An exposed leucine on a loop, with a glycine right beside it, is the most distinctive feature of this site. It belongs to the CoA-binding domain-containing protein, and the helix next to it offers a mostly small, greasy surface edged with charge.

Target sequence: MRTAQQILADSAVIAVVGASRDPRKAAHGVPLQMQQYGWRIIPVNPTVDELFGERAYATLADIPHPVDLVDVFRPAADAVQVVRDAAAIGAPAVWLQLGIVSAEARRIAEEAGMDYVEDRCLIVERAAAGLTRLS

The binder is a minibinder of 88 residues, and the first template is this one.

Starting design: MMTVKELKNNSVDITYDVKSLEKLQSVALDLIELSKTKEVSEKAKKLFEQYEESVKDIFKIKDDDEQILALKEMLAMGIPIAAREIKE

A model of the two together, with the target as the first chain:
């Protein structure tokens, strides 16, 4: 199982489930900052058509290409199904953001062979490791 | 008051390990004061104004655990910007 920082270092395309258009929310600011450092962000939110200059998709299954990481900004009760959906599309890793923990989500991810992170923040781990995808 | 260097160096501990509401409030206020008293770009000034408005709203949250998470999220977003944009 890769560490959180190894997952980020290996990832180029991140699907963000629960991405928000509200600039005050972490579900907006975190993916935006990752994009500013060169990661491609695919928003997954059925209530928006576009975010961060990318087409948004209603579900993970709607994304027409592979993703390297599924990042989750949904309550723990919803996260279990998101992890199942991530497994179904063959994502190699799933990441639950700050404050989101679920023993069941972890079990499902591990049984599917996905790397699993919970209660961590993408941009904090990016900064701690000094990672960038900008040249 | 924490410096920009201290915020950067302790970002992981602040985000993941600090559980004191009072401590997180103090760090959030330190970040905002640094953004006002140090040299920052015009673009960064606008970002820190948005964060200050967010801090004011977050302080109104009555549930301590809910406010702690909101402060951690705000600091997770703001400390990397402070480390990049504020000149000490």
């Amino acid at each position: 199982m890769r560490t959180a920082q190894q997952i980020l270092a290996d990832s180029a395309v991140i699907a963000v489930v629960g991405a928000s258009r509200d600039p005050r929310k972490a579900a907006h600011g975190v993916p935006l900052q990752m994009q500013q450092y060169g990661w491609r962000i695919i928003p997954v939110n059925p209530t928006v058509d576009e975010l961060f200059g990318e087409r948004a998709y209603a579900t993970l299954a709607d994304i027409p290409h592979p993703v390297d990481l599924v990042d989750v900004f949904r309550p723990a009760a919803d996260a279990v199904q998101v992890v199942r959906d991530a497994a179904a599309i063959g994502a190699p890793a799933v990441w639950l953001q700050l404050g989101i923990v679920s023993a069941e989500a972890r079990r499902i991810a591990e049984e599917a062979g996905m790397d699993y992170v919970e209660d961590r923040c993408l941009i904090v781990e990016r900064a701690a490791a000094g990672l960038t995808r900008l040249s | 008051m924490m410096t920009v260097k201290e915020l950067k160096n302790n970002s992981v501990d602040i985000t993941y390990d600090v559980k004191s509401l009072e401590k997180l409030q103090s760090v959030a206020l330190d970040l905002i004061e640094l953004s006002k008293t140090k040299e920052v770009s015009e673009k960064a000034k606008k970002l820190f104004e948005q964060y200050e408005e967010s801090v004011k709203d977050i302080f109104k949250i009555k549930d301590d655990d809910e406010q702690i998470l909101a402060l951690k999220e705000m600091l997770a977003m703001g400390i990397p910007i402070a480390a990049r944009e504020i000149k000490e």

The leucine is L98 and its neighbor is G99. Around them lie the loop residues R24, K25, D119, R120 and C121, and helix residues including A26, G29, V30, Q33, V124, E125 and A127. Every structure and every binding effect described here is computed, not measured, and would need experiments to confirm it.

Two binder helices meet this surface. On helix 1, T15 rests against the target's L98 and V124. Its neighbor Y16 covers L98, R120, V124 and E125, and its side chain hydrogen-bonds to E125 and to the backbone of C121. On helix 4, L69 sits against L98 and G99, E73 lies against A26, and M77 covers K25, A26 and G29 while its backbone hydrogen-bonds to Q33.

## L to F at position 69, K to E at position 72

This mutant changes two neighbors on helix 4. Its predicted binding deteriorates sharply, and the template stays as it is. In the template, L69 fills the space beside the target's L98 and G99, while K72 only grazes L98. The model finds no reliable placement for the mutant, so new contacts cannot be read. F is bulkier and flatter than L, which may suit the spot beside G99 less well, but the charge reversal at 72 arrives at the same time and the two effects cannot be separated.

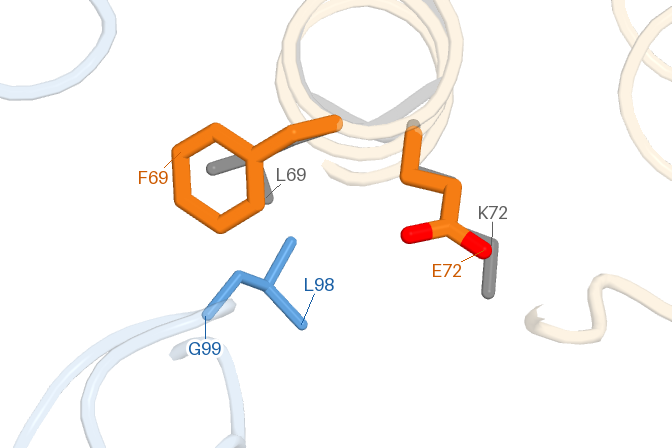
Binder L69 (gray) changed to F and K72 changed to E (new side chains orange), laid onto the earlier pose beside target L98 and G99 (blue). Throughout, dashed lines are the polar contacts of just the one model drawn; the discussion ignores those that don't recur across predictions.

## L to A at position 69, K to M at position 72

Here position 69 shrinks and position 72 loses its charge. Against the target, this form is predicted to perform far worse than the template, which is kept. A is too short to fill the space L69 occupies against L98 and G99, so a lost greasy contact is a reasonable inference. M at 72 is a second suspect, since it swaps a charged side chain for a neutral one. The binding pose is again unsettled.

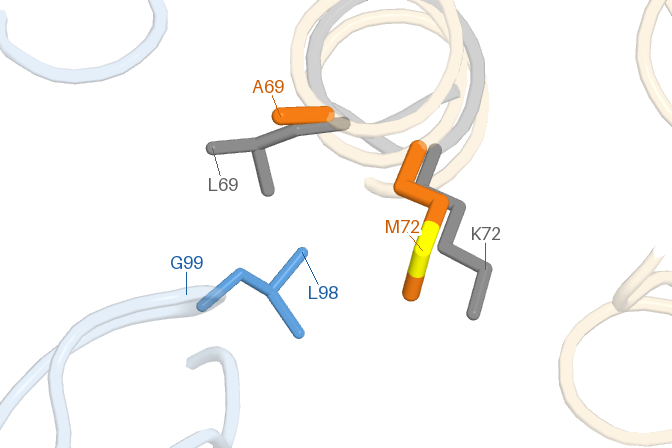
L to A at position 69 and K to M at position 72, laid onto the earlier pose near target L98 and G99.

## S to T at position 54, L to N at position 69

The mutation at 69 now comes with one on helix 3, where S54 lightly touches the target's R24. For this variant, the predicted affinity shows a large loss, and the template does not change. N is polar where L69 is greasy, and it would have to sit against L98, which probably costs contact with water without much return. S to T is a mild change at a marginal contact, but nothing here tests it alone. The mutant has no dependable pose to compare.

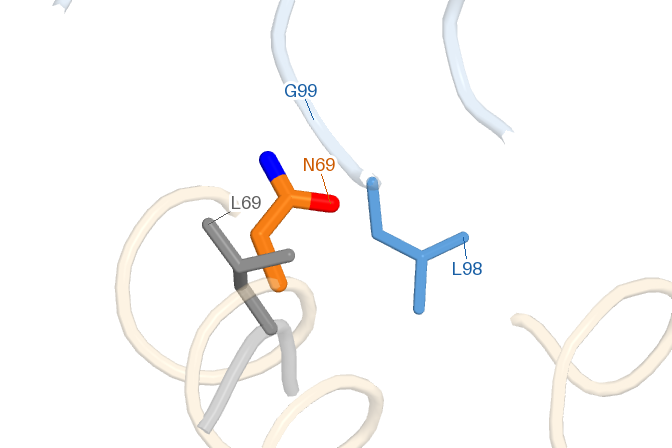
L to N at position 69, with target L98 and G99.

## L to Y at position 69, K to R at position 72

This mutant puts an aromatic ring with a hydroxyl at 69 and keeps the positive charge at 72. Its binding strength is predicted to be far lower than the template's, so neither mutation is carried forward. Y is larger than L and brings a polar group to a site where L69 meets L98 and G99, so a poorer fit is plausible. Because R preserves the charge of K72, loss of charge cannot be the reason this time. The modelled complex is too uncertain to show what replaces the old contacts.

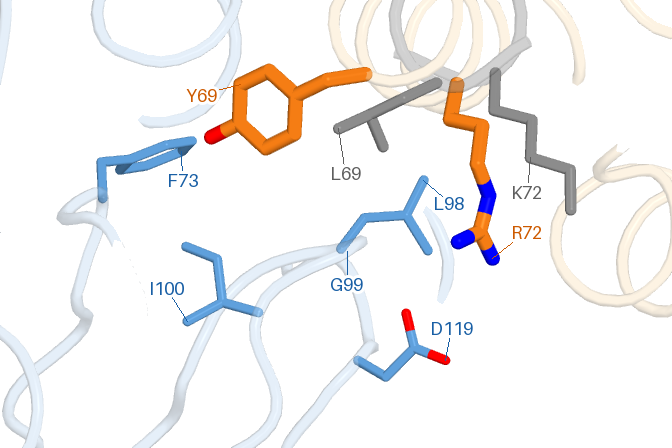
L to Y at position 69 and K to R at position 72, near target F73, L98, G99, I100 and D119.

## M to A at position 77, P to D at position 80

Both mutations lie further along helix 4. The takeaway is a large predicted deterioration in binding, and the template stands. M77 has a long, flexible side chain against the target's K25, A26 and G29, and its backbone hydrogen-bonds to Q33. A leaves most of that surface uncovered, which may explain part of the loss. P80 only brushes Q33, yet replacing it with a charged D also changes the helix, so the blame stays shared. No trustworthy pose emerges.

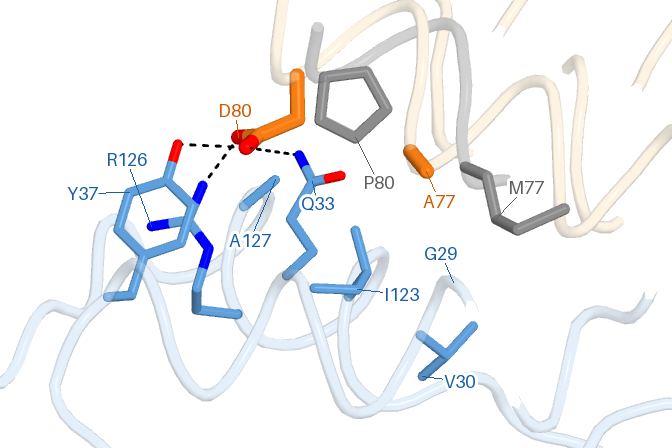
M to A at position 77 and P to D at position 80, near target G29, V30, Q33, Y37, I123, R126 and A127.

## E to M at position 73

This is a single mutation, so its effect can be read directly. Against the target, the mutant is predicted to perform far worse than the template, and E73 stays. The template's E73 lies against A26, close in sequence to the positively charged R24 and K25. M can offer similar bulk but no negative charge, so the likely loss is electrostatic. That remains an inference, because E73 shows no direct salt bridge and the mutant's own pose is unclear.

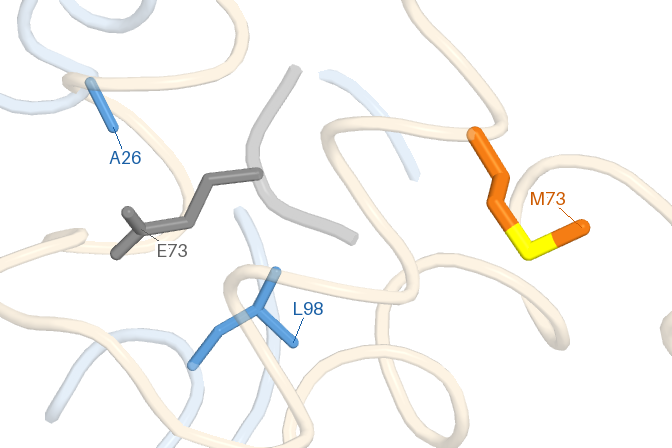
E to M at position 73, laid onto the earlier pose beside target A26 and L98.

## K to L at position 72

Position 72 is now changed alone. For K to L, the predicted affinity shows a large loss, and the template is retained. K72 makes only a glancing contact with L98, so a greasier side chain might look like an easy way to add grip there. The contacts do not explain why the penalty is so large. One possible reason is that L gives up a positive charge and leaves a greasy side chain partly exposed to water.

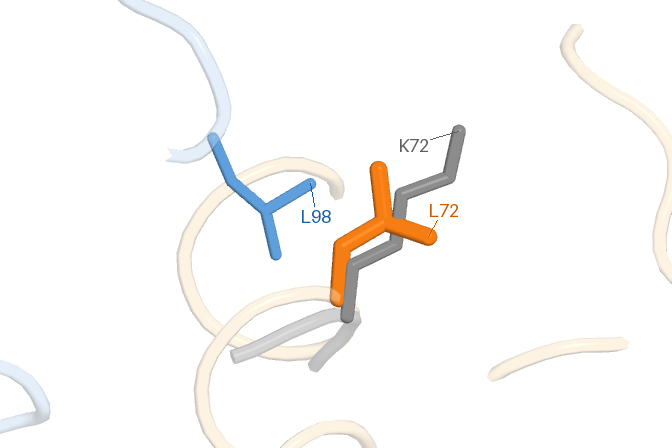
K to L at position 72, laid onto the earlier pose beside target L98.

## S to W at position 11, Y to E at position 51

This mutant changes helix 1 and helix 3 together. Its binding strength is predicted to be higher than the template's, so it becomes the new template, carrying W11 and E51. S11 merely skims V124, whereas W11 spreads over the target's I123, V124 and A127. A large aromatic side chain plausibly suits this greasy patch. Position 51 has no steady contact with the target before or after, so W11 is the visible change at the interface, though the pair is not separated.

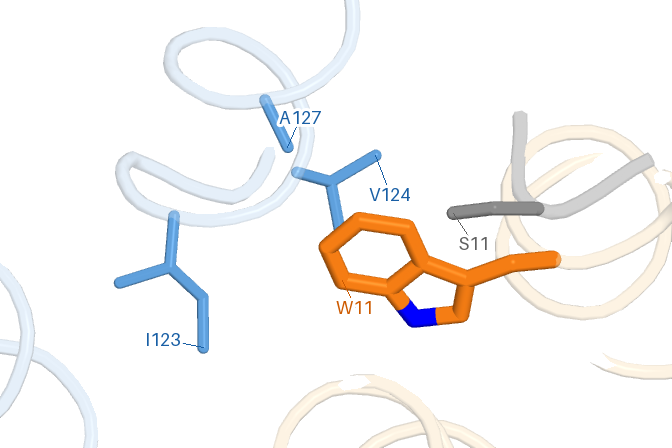
S to W at position 11, beside target I123, V124 and A127.

## Y to N at position 16, K to Q at position 72

The next mutant alters the center of helix 1 and returns to position 72. Its predicted binding deteriorates sharply, and the template holds. Y16 is the busiest residue in the interface: it covers L98, R120, V124 and E125 and hydrogen-bonds through its side chain to E125 and the backbone of C121. N is polar but much shorter and has no ring, so it probably cannot do both jobs. Q at 72 also removes a charge, and the model gives no firm pose with which to divide the loss.

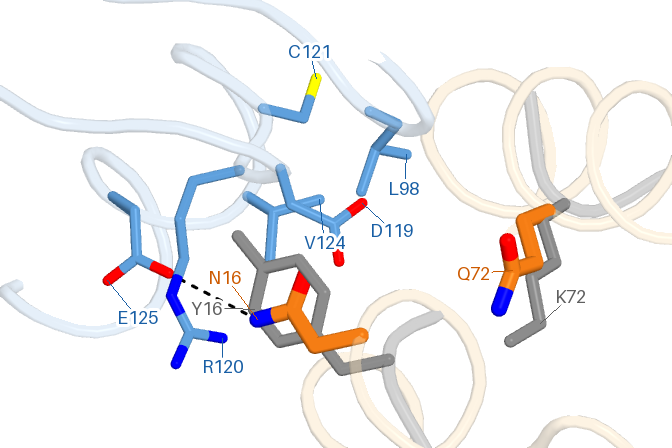
Y to N at position 16 and K to Q at position 72, near target L98, D119, R120, C121, V124 and E125.

## W to V at position 11, M to Y at position 77

One mutation trims helix 1 and the other enlarges helix 4. Against the target, this mutant is predicted to perform on a par with the template, which therefore stays. V11 keeps only a slight touch on V124. Y77 keeps the contacts of M77, including its backbone hydrogen bond to Q33, and adds V30 and a side-chain hydrogen bond to the backbone of R24. Losses at 11 may be offset by gains at 77, but the pair leaves that as a guess.

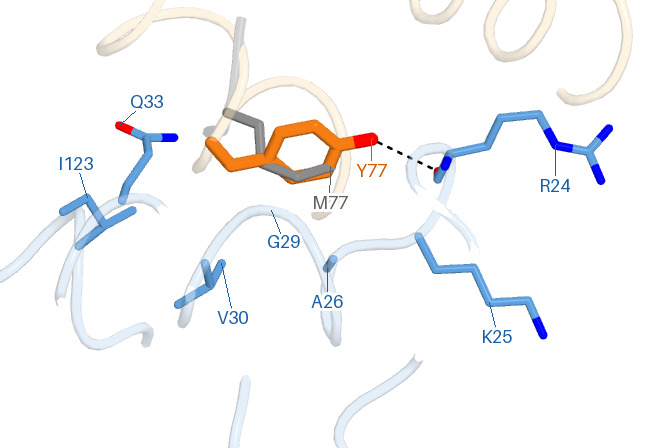
M to Y at position 77, near target R24, K25, A26, G29, V30, Q33 and I123.

## W to Y at position 11, G to F at position 78

Here position 11 keeps an aromatic ring but a smaller one, and helix 4 gains a large side chain. For this variant, the predicted affinity shows a gain, so Y11 and F78 join E51 in the new template. Y11 still covers V124 and A127 but gives up I123, and T15 loses its contact with L98. F78 makes no steady contact with the target. The contact list gets shorter while the prediction improves, so contacts alone do not explain the result.

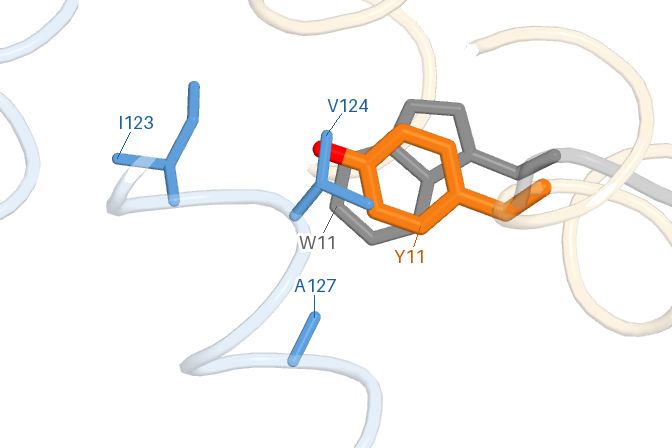
W to Y at position 11, beside target I123, V124 and A127.

## T to V at position 15, K to L at position 72

This mutant makes T15 greasier and repeats the K to L mutation. Its binding strength is predicted to be far lower than the template's, and neither mutation is kept. V15 still rests against V124, and L72 still only grazes L98. Elsewhere, L69 comes away from both L98 and G99, and Y11 leaves V124. New hydrogen bonds, from Y11 to the backbone of A127 and from R84 to Y37, do not make up for this. The lost greasy contact around L98 is a plausible cause, but this mutant alone cannot say which mutation brings it about.

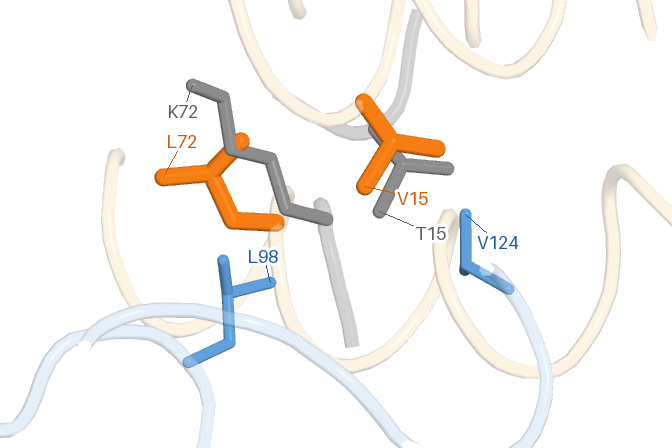
T to V at position 15 and K to L at position 72, beside target L98 and V124.

## D to W at position 57, A to Y at position 76

One mutation is on helix 3 and the other on helix 4. The takeaway is a large predicted deterioration in binding, and the template remains. D57 forms a salt bridge with the target's R24, which W cannot make. A76 is small and lies close to C121, I123 and V124 with only light contact, so Y may simply be too large there. Either change could matter, and without a settled pose they cannot be ranked.

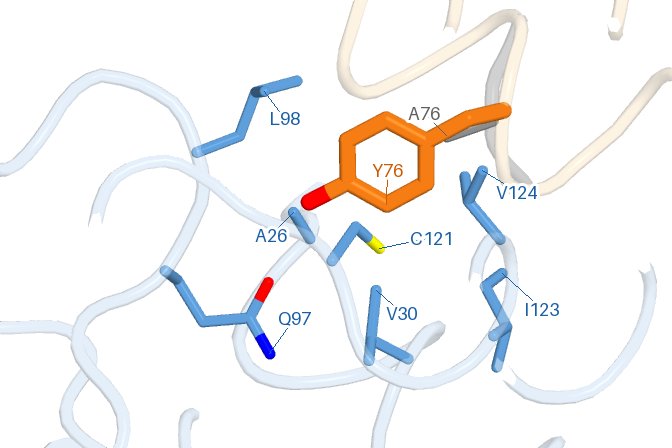
A to Y at position 76, laid onto the earlier pose near target A26, V30, Q97, L98, C121, I123 and V124.

## Y to W at position 11, Q to K at position 25

W returns to position 11, together with a new charge on helix 2. Against the target, this mutant is predicted to perform far worse than the template, so Y11 and Q25 stay. W11 covers V124 and A127 and adds A128, while position 25 touches nothing on the target. On helix 4, however, L69 loses L98, and M77 loses both K25 and its backbone hydrogen bond to Q33. The larger ring may push the helices into a poorer arrangement, though K25 on the binder is not ruled out.

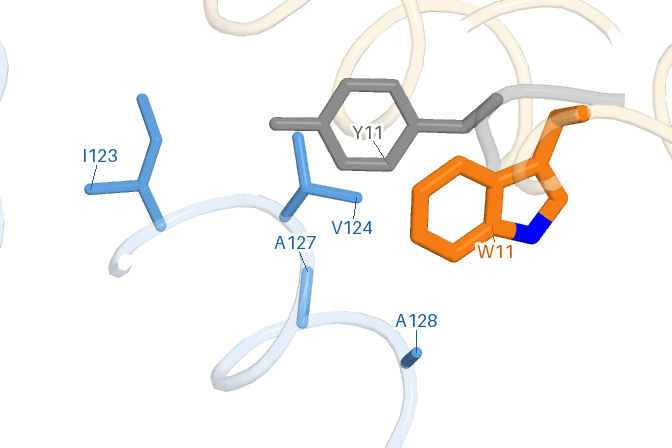
Y to W at position 11, beside target I123, V124, A127 and A128.

## T to V at position 15

The mutation at 15 now stands alone. For T to V, the predicted affinity shows a gain, and V15 enters the template beside Y11, E51 and F78. T15 touches only V124 in this template, while V15 reaches both V124 and L98. Trading a hydroxyl for a methyl probably suits these two greasy neighbors. The salt bridge between D57 and the target's R24 disappears, so that bridge does not seem essential. The result also points to K72L as the source of the loss when the two were paired.

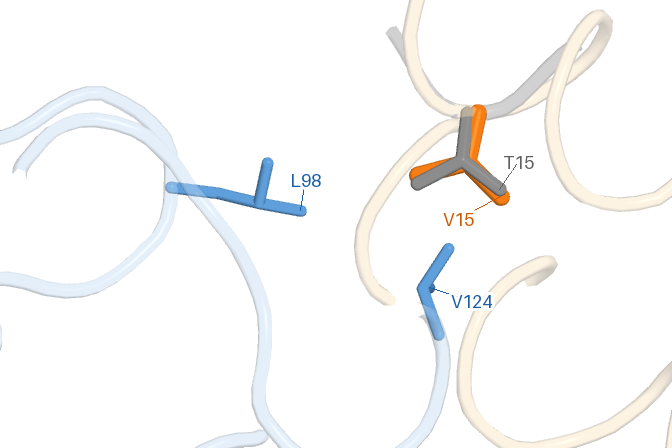
T to V at position 15, beside target L98 and V124.

## Y to W at position 11

This mutant tests W at position 11 by itself, in the template that carries V15. Its predicted binding deteriorates sharply, and Y11 is kept. W11 touches the same V124 and A127 as Y11, but V15 loses its contact with V124. The extra bulk of W may crowd its neighbor, although one lost contact hardly accounts for so large a drop.

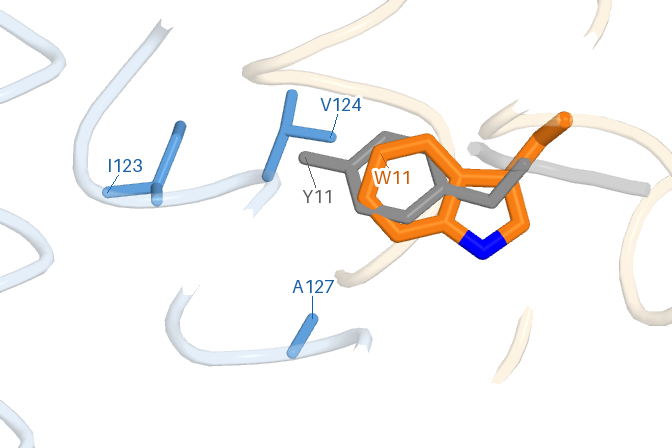
Y to W at position 11, beside target I123, V124 and A127.

## N to D at position 10, A to R at position 70

Both mutations introduce charge, one on each of the main helices. The mutant's binding strength is predicted to be level with the template's, so the template is unchanged. Neither position has a steady contact with the target before or after. That fits the flat result, although two small opposing effects could also cancel.

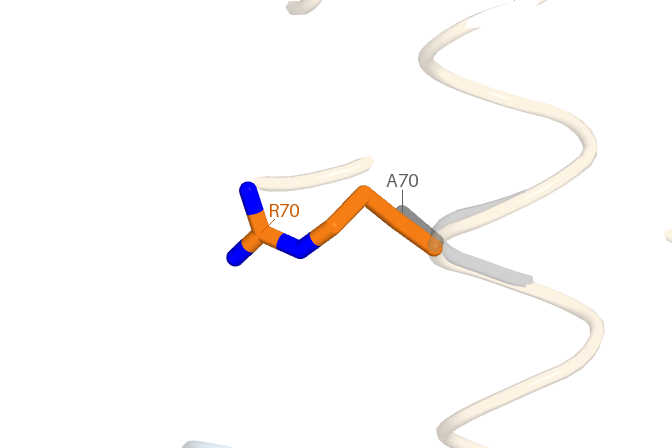
A to R at position 70, with no target residue close enough to be drawn.

## Y to Q at position 16, E to L at position 73

This mutant changes two residues that both meet the target. Against it, the mutant is predicted to perform far worse than the template, which stays in place. Q16 keeps only V124, losing L98, R120, E125 and both side-chain hydrogen bonds. L73 holds A26 and gains L98, while V15 loses L98. The missing ring of Y16 is a likely contributor, and so is the missing charge of E73, but their shares are unknown.

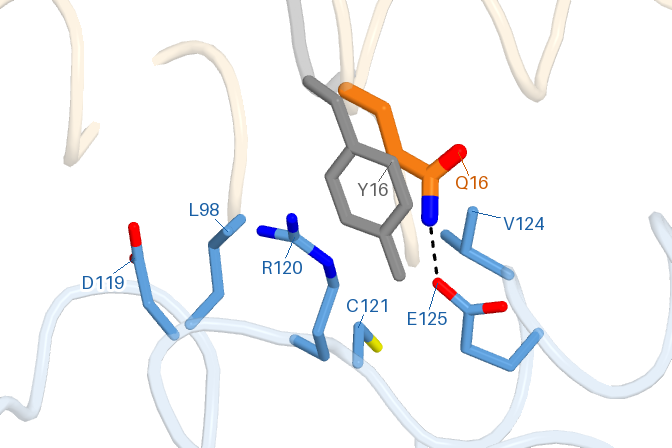
Y to Q at position 16, near target L98, D119, R120, C121, V124 and E125.

## The design that stands

The best design is the template with Y11, V15, E51 and F78. Its predicted binding is far stronger than that of the starting design.

Final design: MMTVKELKNNYVDIVYDVKSLEKLQSVALDLIELSKTKEVSEKAKKLFEQEEESVKDIFKIKDDDEQILALKEMLAMFIPIAAREIKE

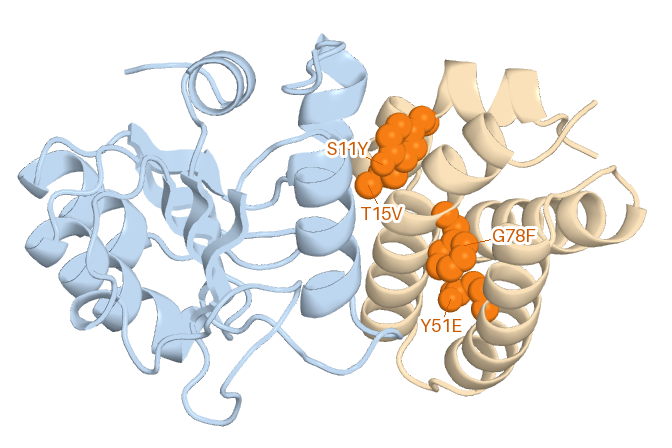
The whole final complex, with the target in pale blue, the binder in pale orange and the side chains that differ from the start as orange spheres.

## What this target wants from a binder

The predictions favor two helices that close over L98 and V124. On helix 1, they favor a mid-sized aromatic at 11: Y beats W when tested alone. V at 15 is the clearest gain, a small greasy side chain between L98 and V124. Y16 looks central because it combines a ring with hydrogen bonds, and both polar replacements go with large losses, though each has a partner mutation.

On helix 4, the predictions favor L at 69, against L98 and G99. F, Y, A and N all accompany large losses, but never alone. They favor keeping E at 73, since M fails by itself, and K at 72, since L fails by itself even though the contact there is slight. At 77, a long side chain seems useful: M works, Y remains open, and A is doubtful. A small residue at 76 looks safer than a large one, again without an isolated test.

The main thing to avoid is adding grease or bulk merely because a target residue is nearby. E51 and F78 are carried along without visible contacts, so their own value is unresolved, and testing each alone would be informative.